How do you grip a protein surface where greasy and polar groups sit side by side? Our site, on 7,8-dihydroneopterin aldolase from Plasticicumulans acidivorans, offers a tryptophan, a tyrosine and an isoleucine among glutamates, glutamines and a stretch of loop backbone. A binder has to cover the hydrocarbon without stranding polar groups away from water. The structures and the changes in binding described here all come from computation, and none from measurement.

Here is the target: MGRGMDIIFIEALNIETTIGVYAWERQIRQHVILDLELGADARKVYETGELRYGVDYMAVSTRLREFVGGQSCELVETLAERIAELLRTEFSIGWLRLRVSKPGAVPGARAVGVLIERGVRG

And here is the starting design, an 88-residue minibinder: DELEKLLKKQGYVYFLKEEDAVTIVYISKNEEGKLQLIFHIITPKAQTQTIADFESLDEIDKFLKKNKFEKVSADEAIKRLKEFLESQ

In silico complex, binder last:
């Protein structure tokens, strides 16, 4: 009997990176916030007790800190695409939804950023 | 405006004028006590900000000098910002 996709989420992962269009921004580190939804089969993890059937969110978080921390992107859109590609290739994520935010970048707004969805839901 | 009020609270700020933008910077601390620079980036179309953490005042001083930010009074920075916007 077929079953719909479950979603594992990582909320508000705060990472320091180099980002922005101005030359002086290459010499500072700025915070970006990641919110992730990753397709998973939580039922099979429950039935087997084996994490290989799900998403290892500790490994994802650790890898993203390393990867994003080493990036120097001009645009959050570019960073988001690179994160999505990493998740799909290194973690075999079939579907994901990713928000990359710069907190406080616009007065009066909590954050601004990009929301992308990649892969096939199901 | 709200930016002017905020800048006047600082006393002295750091000013950089580029062709398309003015950036005004001041030193702050976050809720954990970590040193930060707060950058206000103003163009004719928008105002944004950027926040960066620093480990020491020496590090901040070196960064600001290297990138040619000029220390000025808040009133002088506001005056120059208005002149920039009027020239656009």
């Amino acid at each position: 009997m077929g079953r719909g996709m479950d979603i594992i989420f990582i909320e508000a992962l705060n990472i320091e990176t180099t980002i922005g269009v101005y030359a002086w921004e290459r010499q500072i580190r700025q915070h970006v916030i990641l919110d992730l939804e990753l397709g998973a089969d939580a039922r099979k993890v429950y039935e087997t007790g084996e994490l290989r059937y799900g998403v290892d969110y500790m490994a994802v978080s650790t890898r993203l800190r390393e990867f994003v921390g080493g990036q120097s992107c001009e645009l959050v859109e570019t960073l988001a695409e690179r994160i999505a590609e990493l998740l799909r290739t290194e973690f075999s994520i079939g579907w994901l939804r990713l928000r990359v935010s710069k907190p406080g970048a616009v007065p009066g707004a909590r954050a601004v950023g990009v929301l992308i969805e990649r892969g096939v839901r199901g | 405006d709200e930016l002017e009020k905020l800048l006047k609270k600082q006393g002295y700020v750091y000013f950089l004028k580029e062709e398309d933008a003015v950036t005004i910077v001041y030193i702050s601390k976050n809720e954990e006590g970590k040193l930060q620079l707060i950058f206000h980036i103003i163009t004719p179309k928008a105002q944004t900000q950027t926040i960066a953490d620093f480990e020491s005042l020496d590090e901040i001083d070196k960064f600001l000098k290297k990138n040619k930010f000029e220390k000025v009074s808040a009133d002088e920075a506001i005056k120059r910002l208005k002149e920039f916007l009027e020239s656009q």

The binder surrounds the target's Trp24 with Thr23, Phe39, Ile41, Thr50, Phe63, Asn67 and Phe69. Its Ala21 and Ile41 meet target Tyr22, while its Phe39, Ala52, Phe54 and Phe63 cover target Ile28. On its fourth strand, Gln49 hydrogen-bonds to the target's backbone at Gly104 and Ala105. Every mutation is in the binder, and each trial starts from the best design so far and is judged against it.

Trial 1 makes F39A and T50S, and predicted affinity rises. On the third strand, Ala39 keeps contact with target Trp24 but gives up Ile28. Ser50 also stays against that tryptophan, and it hydrogen-bonds to target Glu25 and Gln30, where threonine simply leaned on Gln30. Smaller side chains may let the hydroxyl settle among polar partners, though we cannot split the credit. Both mutations carry forward.

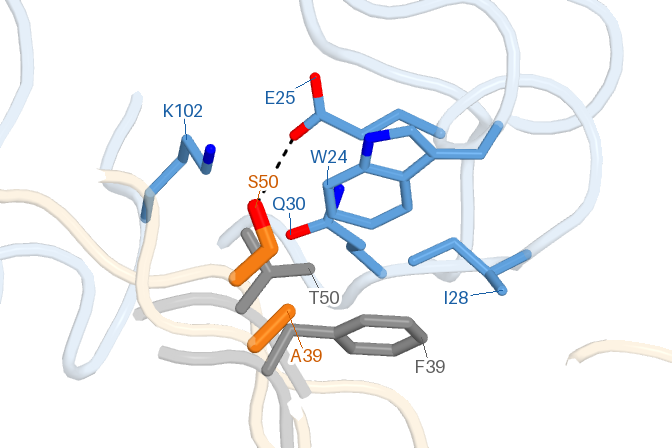
T50S and F39A near target Trp24, Glu25, Ile28 and Gln30, with old side chains gray, new ones orange and target residues blue. Dashes in these pictures mark polar contacts in a single prediction; the text counts only contacts that most of the models share.

Trial 2 combines L16Q, E18D, I51K and N67H, giving a much poorer predicted binder. Lys51 loses isoleucine's packing against target Gly104. In the second helix, His67 touches target Gln27 without asparagine's hydrogen bond, and the binder's Lys66 lets go of that glutamine. These losses seem likelier causes than positions 16 and 18, which only graze the target.

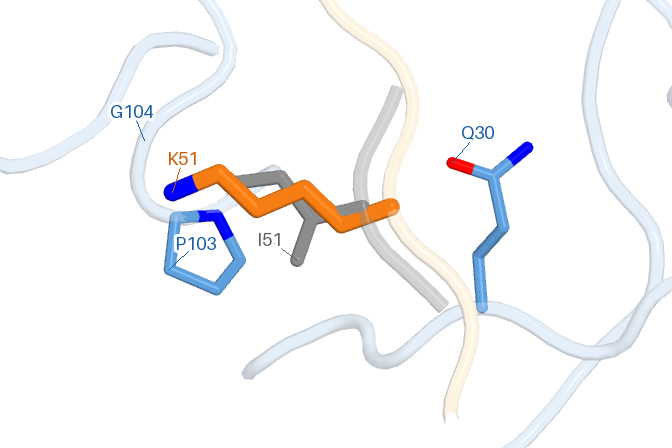
I51K beside target Gln30, Pro103 and Gly104.

With A21G, I41M, Q49E and F63Y in trial 3, predicted affinity falls steeply. The variant cannot be placed reliably, so we know only the old contacts. The replaced residues reached target Tyr22, Trp24, Ile28 and the Gly104 loop, and disturbing them together may be too much.

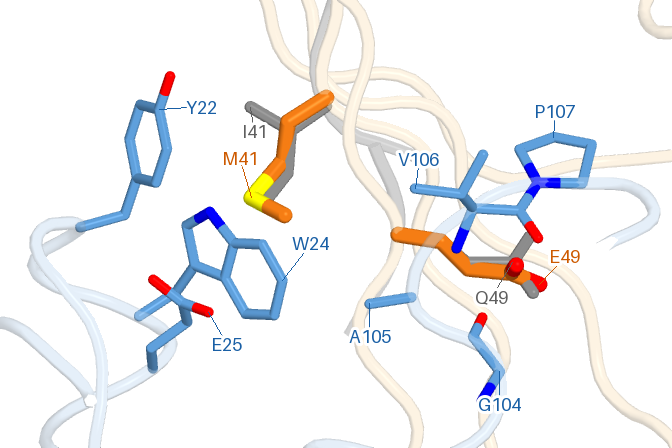
Q49E and I41M with target Tyr22, Trp24, Gly104 and Ala105.

Trial 4 tries Q47V and L64A, and predicted affinity is essentially unchanged. Binder position 47 just brushes target Pro107 with either side chain, and position 64 has no lasting contact. The pair is not kept.

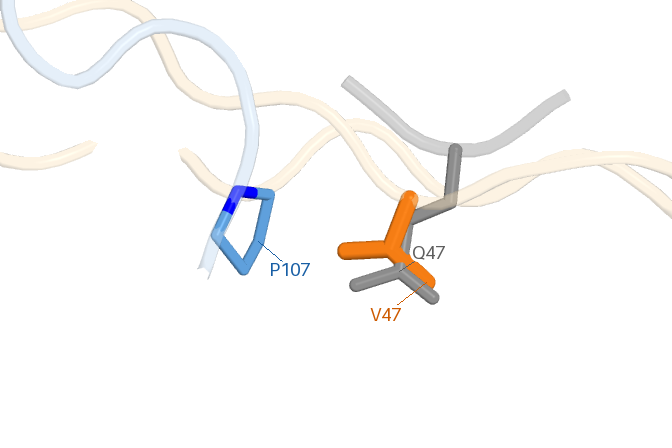
Q47V next to target Pro107.

In trial 5, I51Q and F69I make a poorer predicted binder. Gln51 no longer rests on target Gly104, and Ile69, in a loop, loses the phenyl ring's contact with target Trp24. Either loss of nonpolar packing could account for the result.

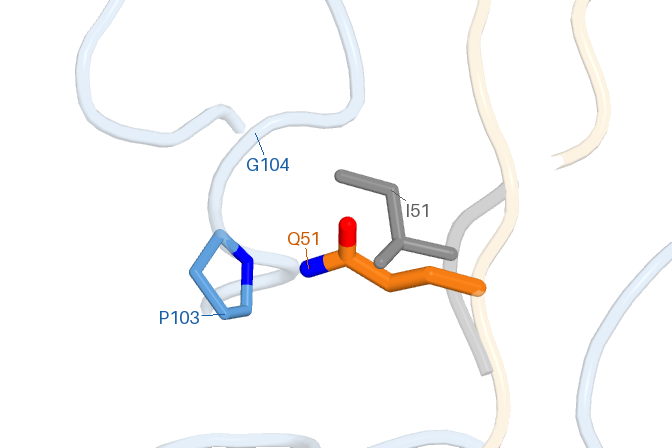
I51Q alongside target Pro103 and Gly104.

Trial 6 brings E18G, S50D, F63M and N67A, and predicted affinity falls sharply. No trustworthy arrangement of the complex emerges. Ser50 had hydrogen-bonded to target Glu25, so aspartate there would plausibly set one negative charge against another. The binder's Phe63 and Asn67, both partners of target Trp24 and Gln27, are gone too.

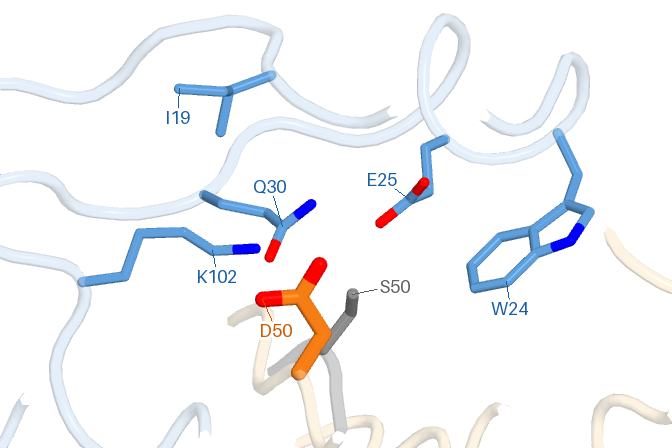
S50D, laid onto the earlier design's pose, with target Trp24, Glu25 and Gln30.

Trial 7, E2R with T48G, yields a poorer predicted binder. The contacts do not explain it: binder position 2 stays off the interface, and position 48 skims target Ala105 before and after. Glycine may loosen the fourth strand.

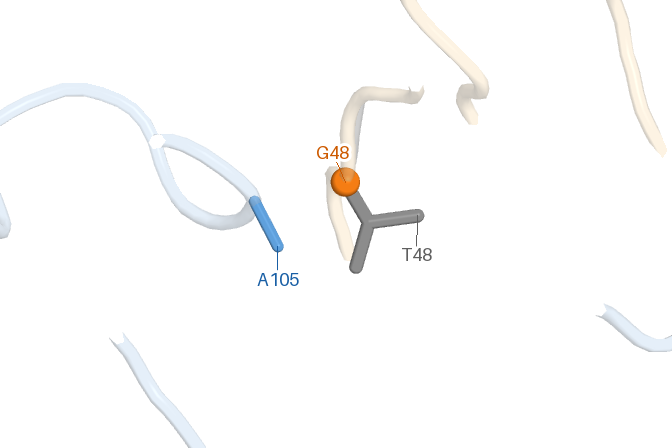
T48G near target Ala105.

Trial 8 introduces E19P, K29R, S50T and K66E, and predicted affinity falls. The restored threonine keeps the hydrogen bond to target Glu25 but only packs against Gln30. Glu66 hardly reaches target Gln27, which lysine lay against. Either change could matter, as could an indirect effect from positions 19 and 29, outside the interface.

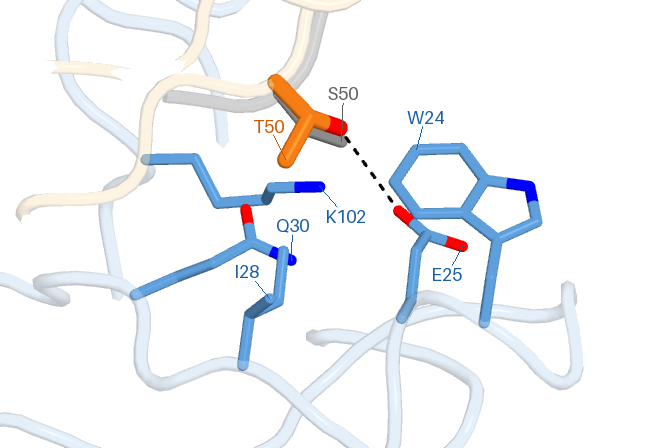
S50T among target Trp24, Glu25 and Gln30.

I41L, T43A, D53E and F63Q make up trial 9, a far poorer predicted binder. Its position on the target is uncertain. Previously, Ile41 and Phe63 both lay against target Trp24, Asp53 hydrogen-bonded to target His31, and Thr43 grazed target Tyr22. Trading a phenyl ring for a polar amide is one reasonable suspect.

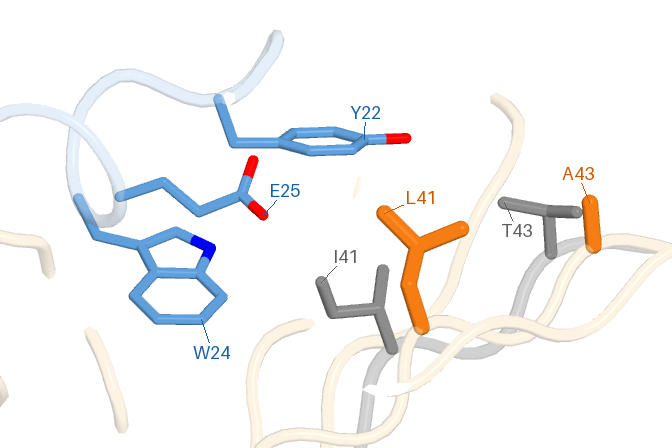
I41L and T43A with target Tyr22, Trp24 and Glu25.

In trial 10 we have E18K, A39P, I41V and F54N, and predicted affinity falls a long way. There is no dependable model of the new contacts. Proline may distort the third strand where it faces target Trp24, valine shortens a side chain that spanned target Tyr22 and Trp24, and asparagine replaces a ring that covered target Ile28.

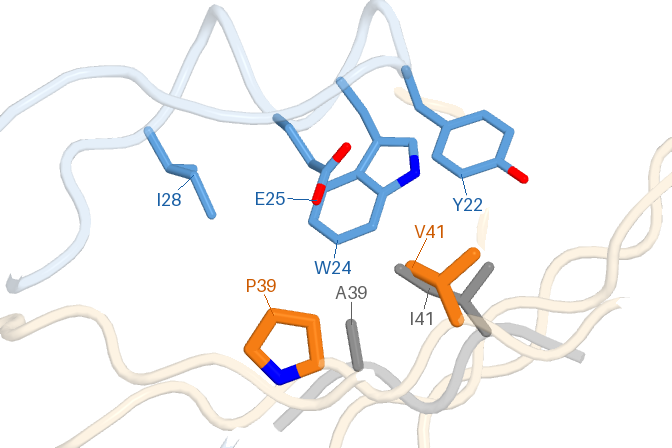
I41V and A39P with target Tyr22, Trp24 and Ile28.

Trial 11 makes L16P, E18R, Q47L and T48L, and the result is a much poorer predicted binder. Yet Arg18 now lies against target Tyr22 and Leu47 against target Pro107, both formerly glancing contacts, while Leu48 remains marginal. Pro16 loses only a faint touch on target Trp24, so the contacts offer little explanation. Perhaps proline, lacking a backbone NH, damages the first strand.

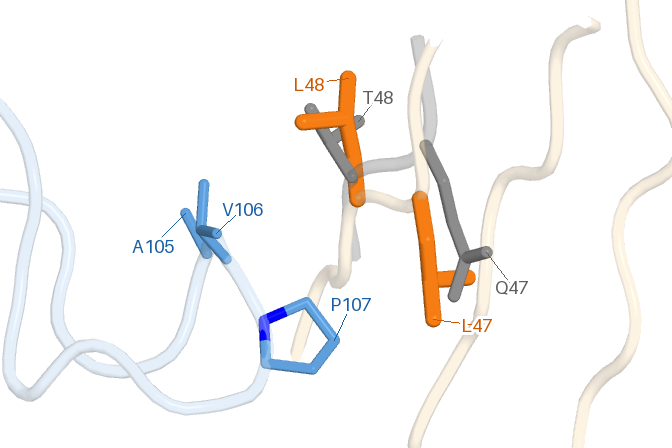
Q47L and T48L beside target Ala105, Val106 and Pro107.

Trial 12 brings K5R, H40P, Q47V and V72I, and predicted affinity rises. Val47 brushes target Pro107 just as glutamine did, and the other positions have no persistent contact before or after. Q47V was part of a neutral pair in trial 4, so the gain may come from the others subtly reshaping the binder. All four carry forward, including a proline in a strand.

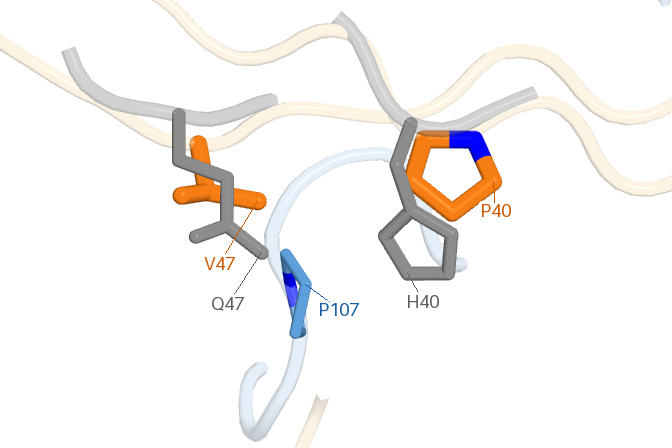
Q47V and H40P, shown with target Pro107.

With E18M, Q49F, S50F and I51H in trial 13, predicted affinity falls heavily. The binder has no well-defined placement. Positions 49 to 51 had held the target's Gly104 loop and hydrogen-bonded to its Glu25 and Gln30. Phenylalanine cannot replace serine's hydroxyl, and is probably too bulky for that space.

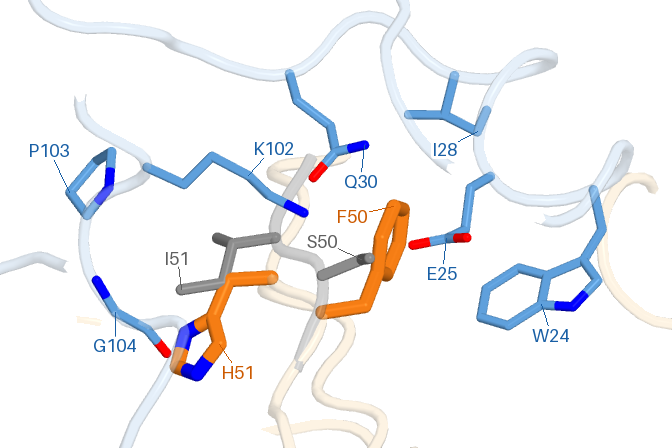
S50F and I51H among target Trp24, Glu25, Gln30 and Gly104.

Trial 14 combines D1S, E55K, L64A and F84W, giving a better predicted binder. None of these positions, in loops and helices, touches the target consistently before or after, and the binder's Ser50 even loses its hydrogen bond to target Gln30. The contacts leave the gain unexplained, although shedding negative charge might suit a site bearing glutamates. All four mutations are kept.

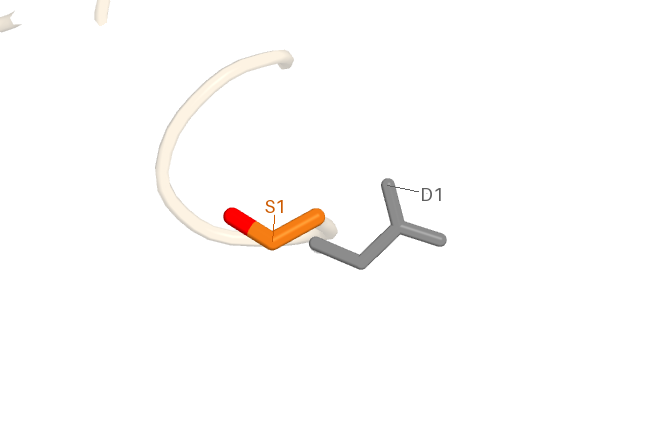
D1S, with no target residue close enough to be drawn.

Trial 15 pairs I41Q with F69K, and predicted affinity falls sharply. Gln41 still lies against target Tyr22 and Trp24, while Lys69 scarcely reaches the tryptophan that phenylalanine covered. Contacts gained elsewhere, with target Pro107 and Gln27, do not compensate. The likely lesson is that these aromatic rings need nonpolar neighbours, and mere proximity is insufficient.

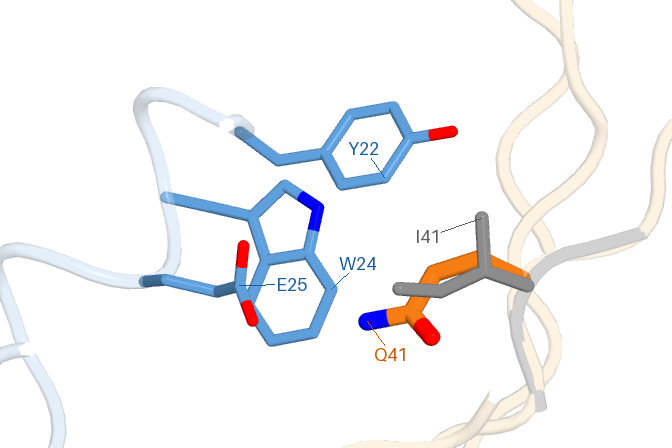
I41Q with target Tyr22, Trp24 and Glu25.

In trial 16, A39V, T43M, D53L and K66E produce a far poorer predicted binder. Leu53 removes a negative charge near target Glu16 and gains a backbone hydrogen bond with target Arg29, but sacrifices the hydrogen bond to target His31. Glu66 loses the one that lysine by now makes to target Gln27. Positions 39 and 43 keep their contacts, and the binder's Thr48 and Asn67 gain hydrogen bonds. The lost bonds may outweigh the new ones, or valine may crowd target Trp24.

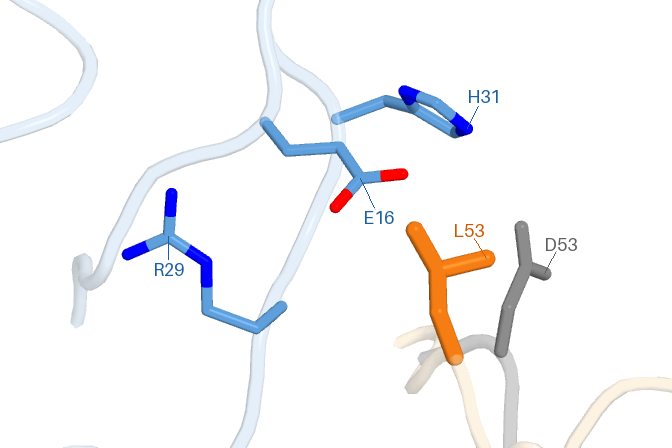
D53L beside target Glu16, Arg29 and His31.

Trial 17 tries K8R and S87A, and predicted affinity holds about level. Both sit in binder helices, with no sustained target contact in either form, and neither is kept.

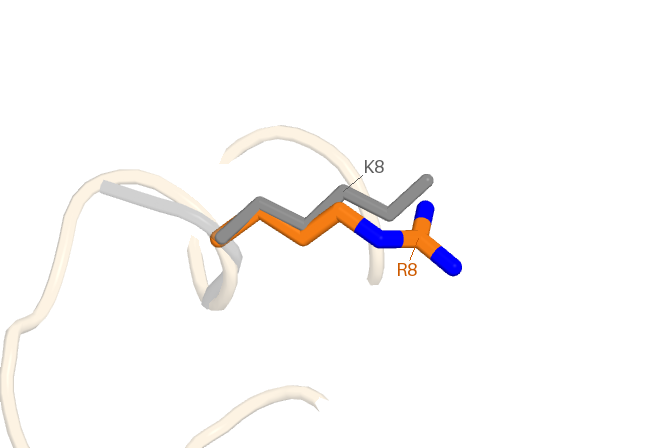
K8R, with no target residue near enough to be shown.

The best design overall comes from trial 14 and carries D1S, K5R, F39A, H40P, Q47V, T50S, E55K, L64A, V72I and F84W. It is a far better predicted binder than the start, and its interface is modelled with confidence.

Its sequence is: SELERLLKKQGYVYFLKEEDAVTIVYISKNEEGKLQLIAPIITPKAVTQSIADFKSLDEIDKFAKKNKFEKISADEAIKRLKEWLESQ

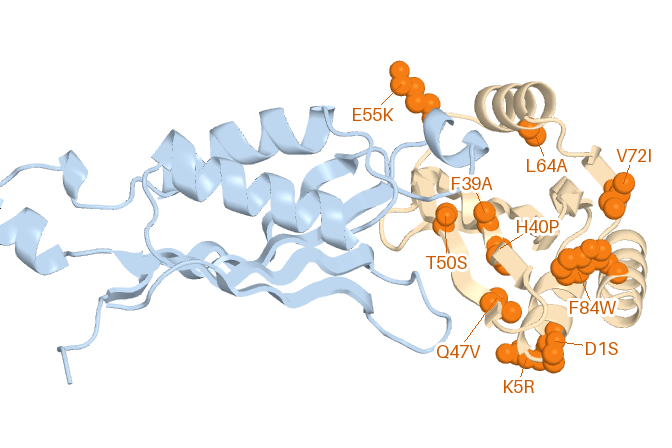
The whole final complex, with the target pale blue, the binder pale orange and side chains that differ from the start as orange spheres.

So what does this target want? The predictions favor a largely nonpolar cradle for its Tyr22, Trp24 and Ile28, built from the binder's Ile41, Phe54, Phe63 and Phe69, with small side chains at 21, 23, 39 and 52. Along the fourth strand, they favor Gln49 and Ile51 against the target's Gly104 loop, a small hydroxyl at 50 for target Glu25, and a hydrogen-bonding residue at 53 for target His31. The binder's Lys66 supplies a partner for target Gln27, and its Asn67 helps enclose the tryptophan.

They disfavor designs with polar replacements in the cradle or at 51, an acid or a bulky ring at 50, or glutamate at 66. Because the mutations always came in groups, each of these preferences is an inference. The predictions favor holding this interface intact while exploring the positions around it, without assuming that an added contact is a gain.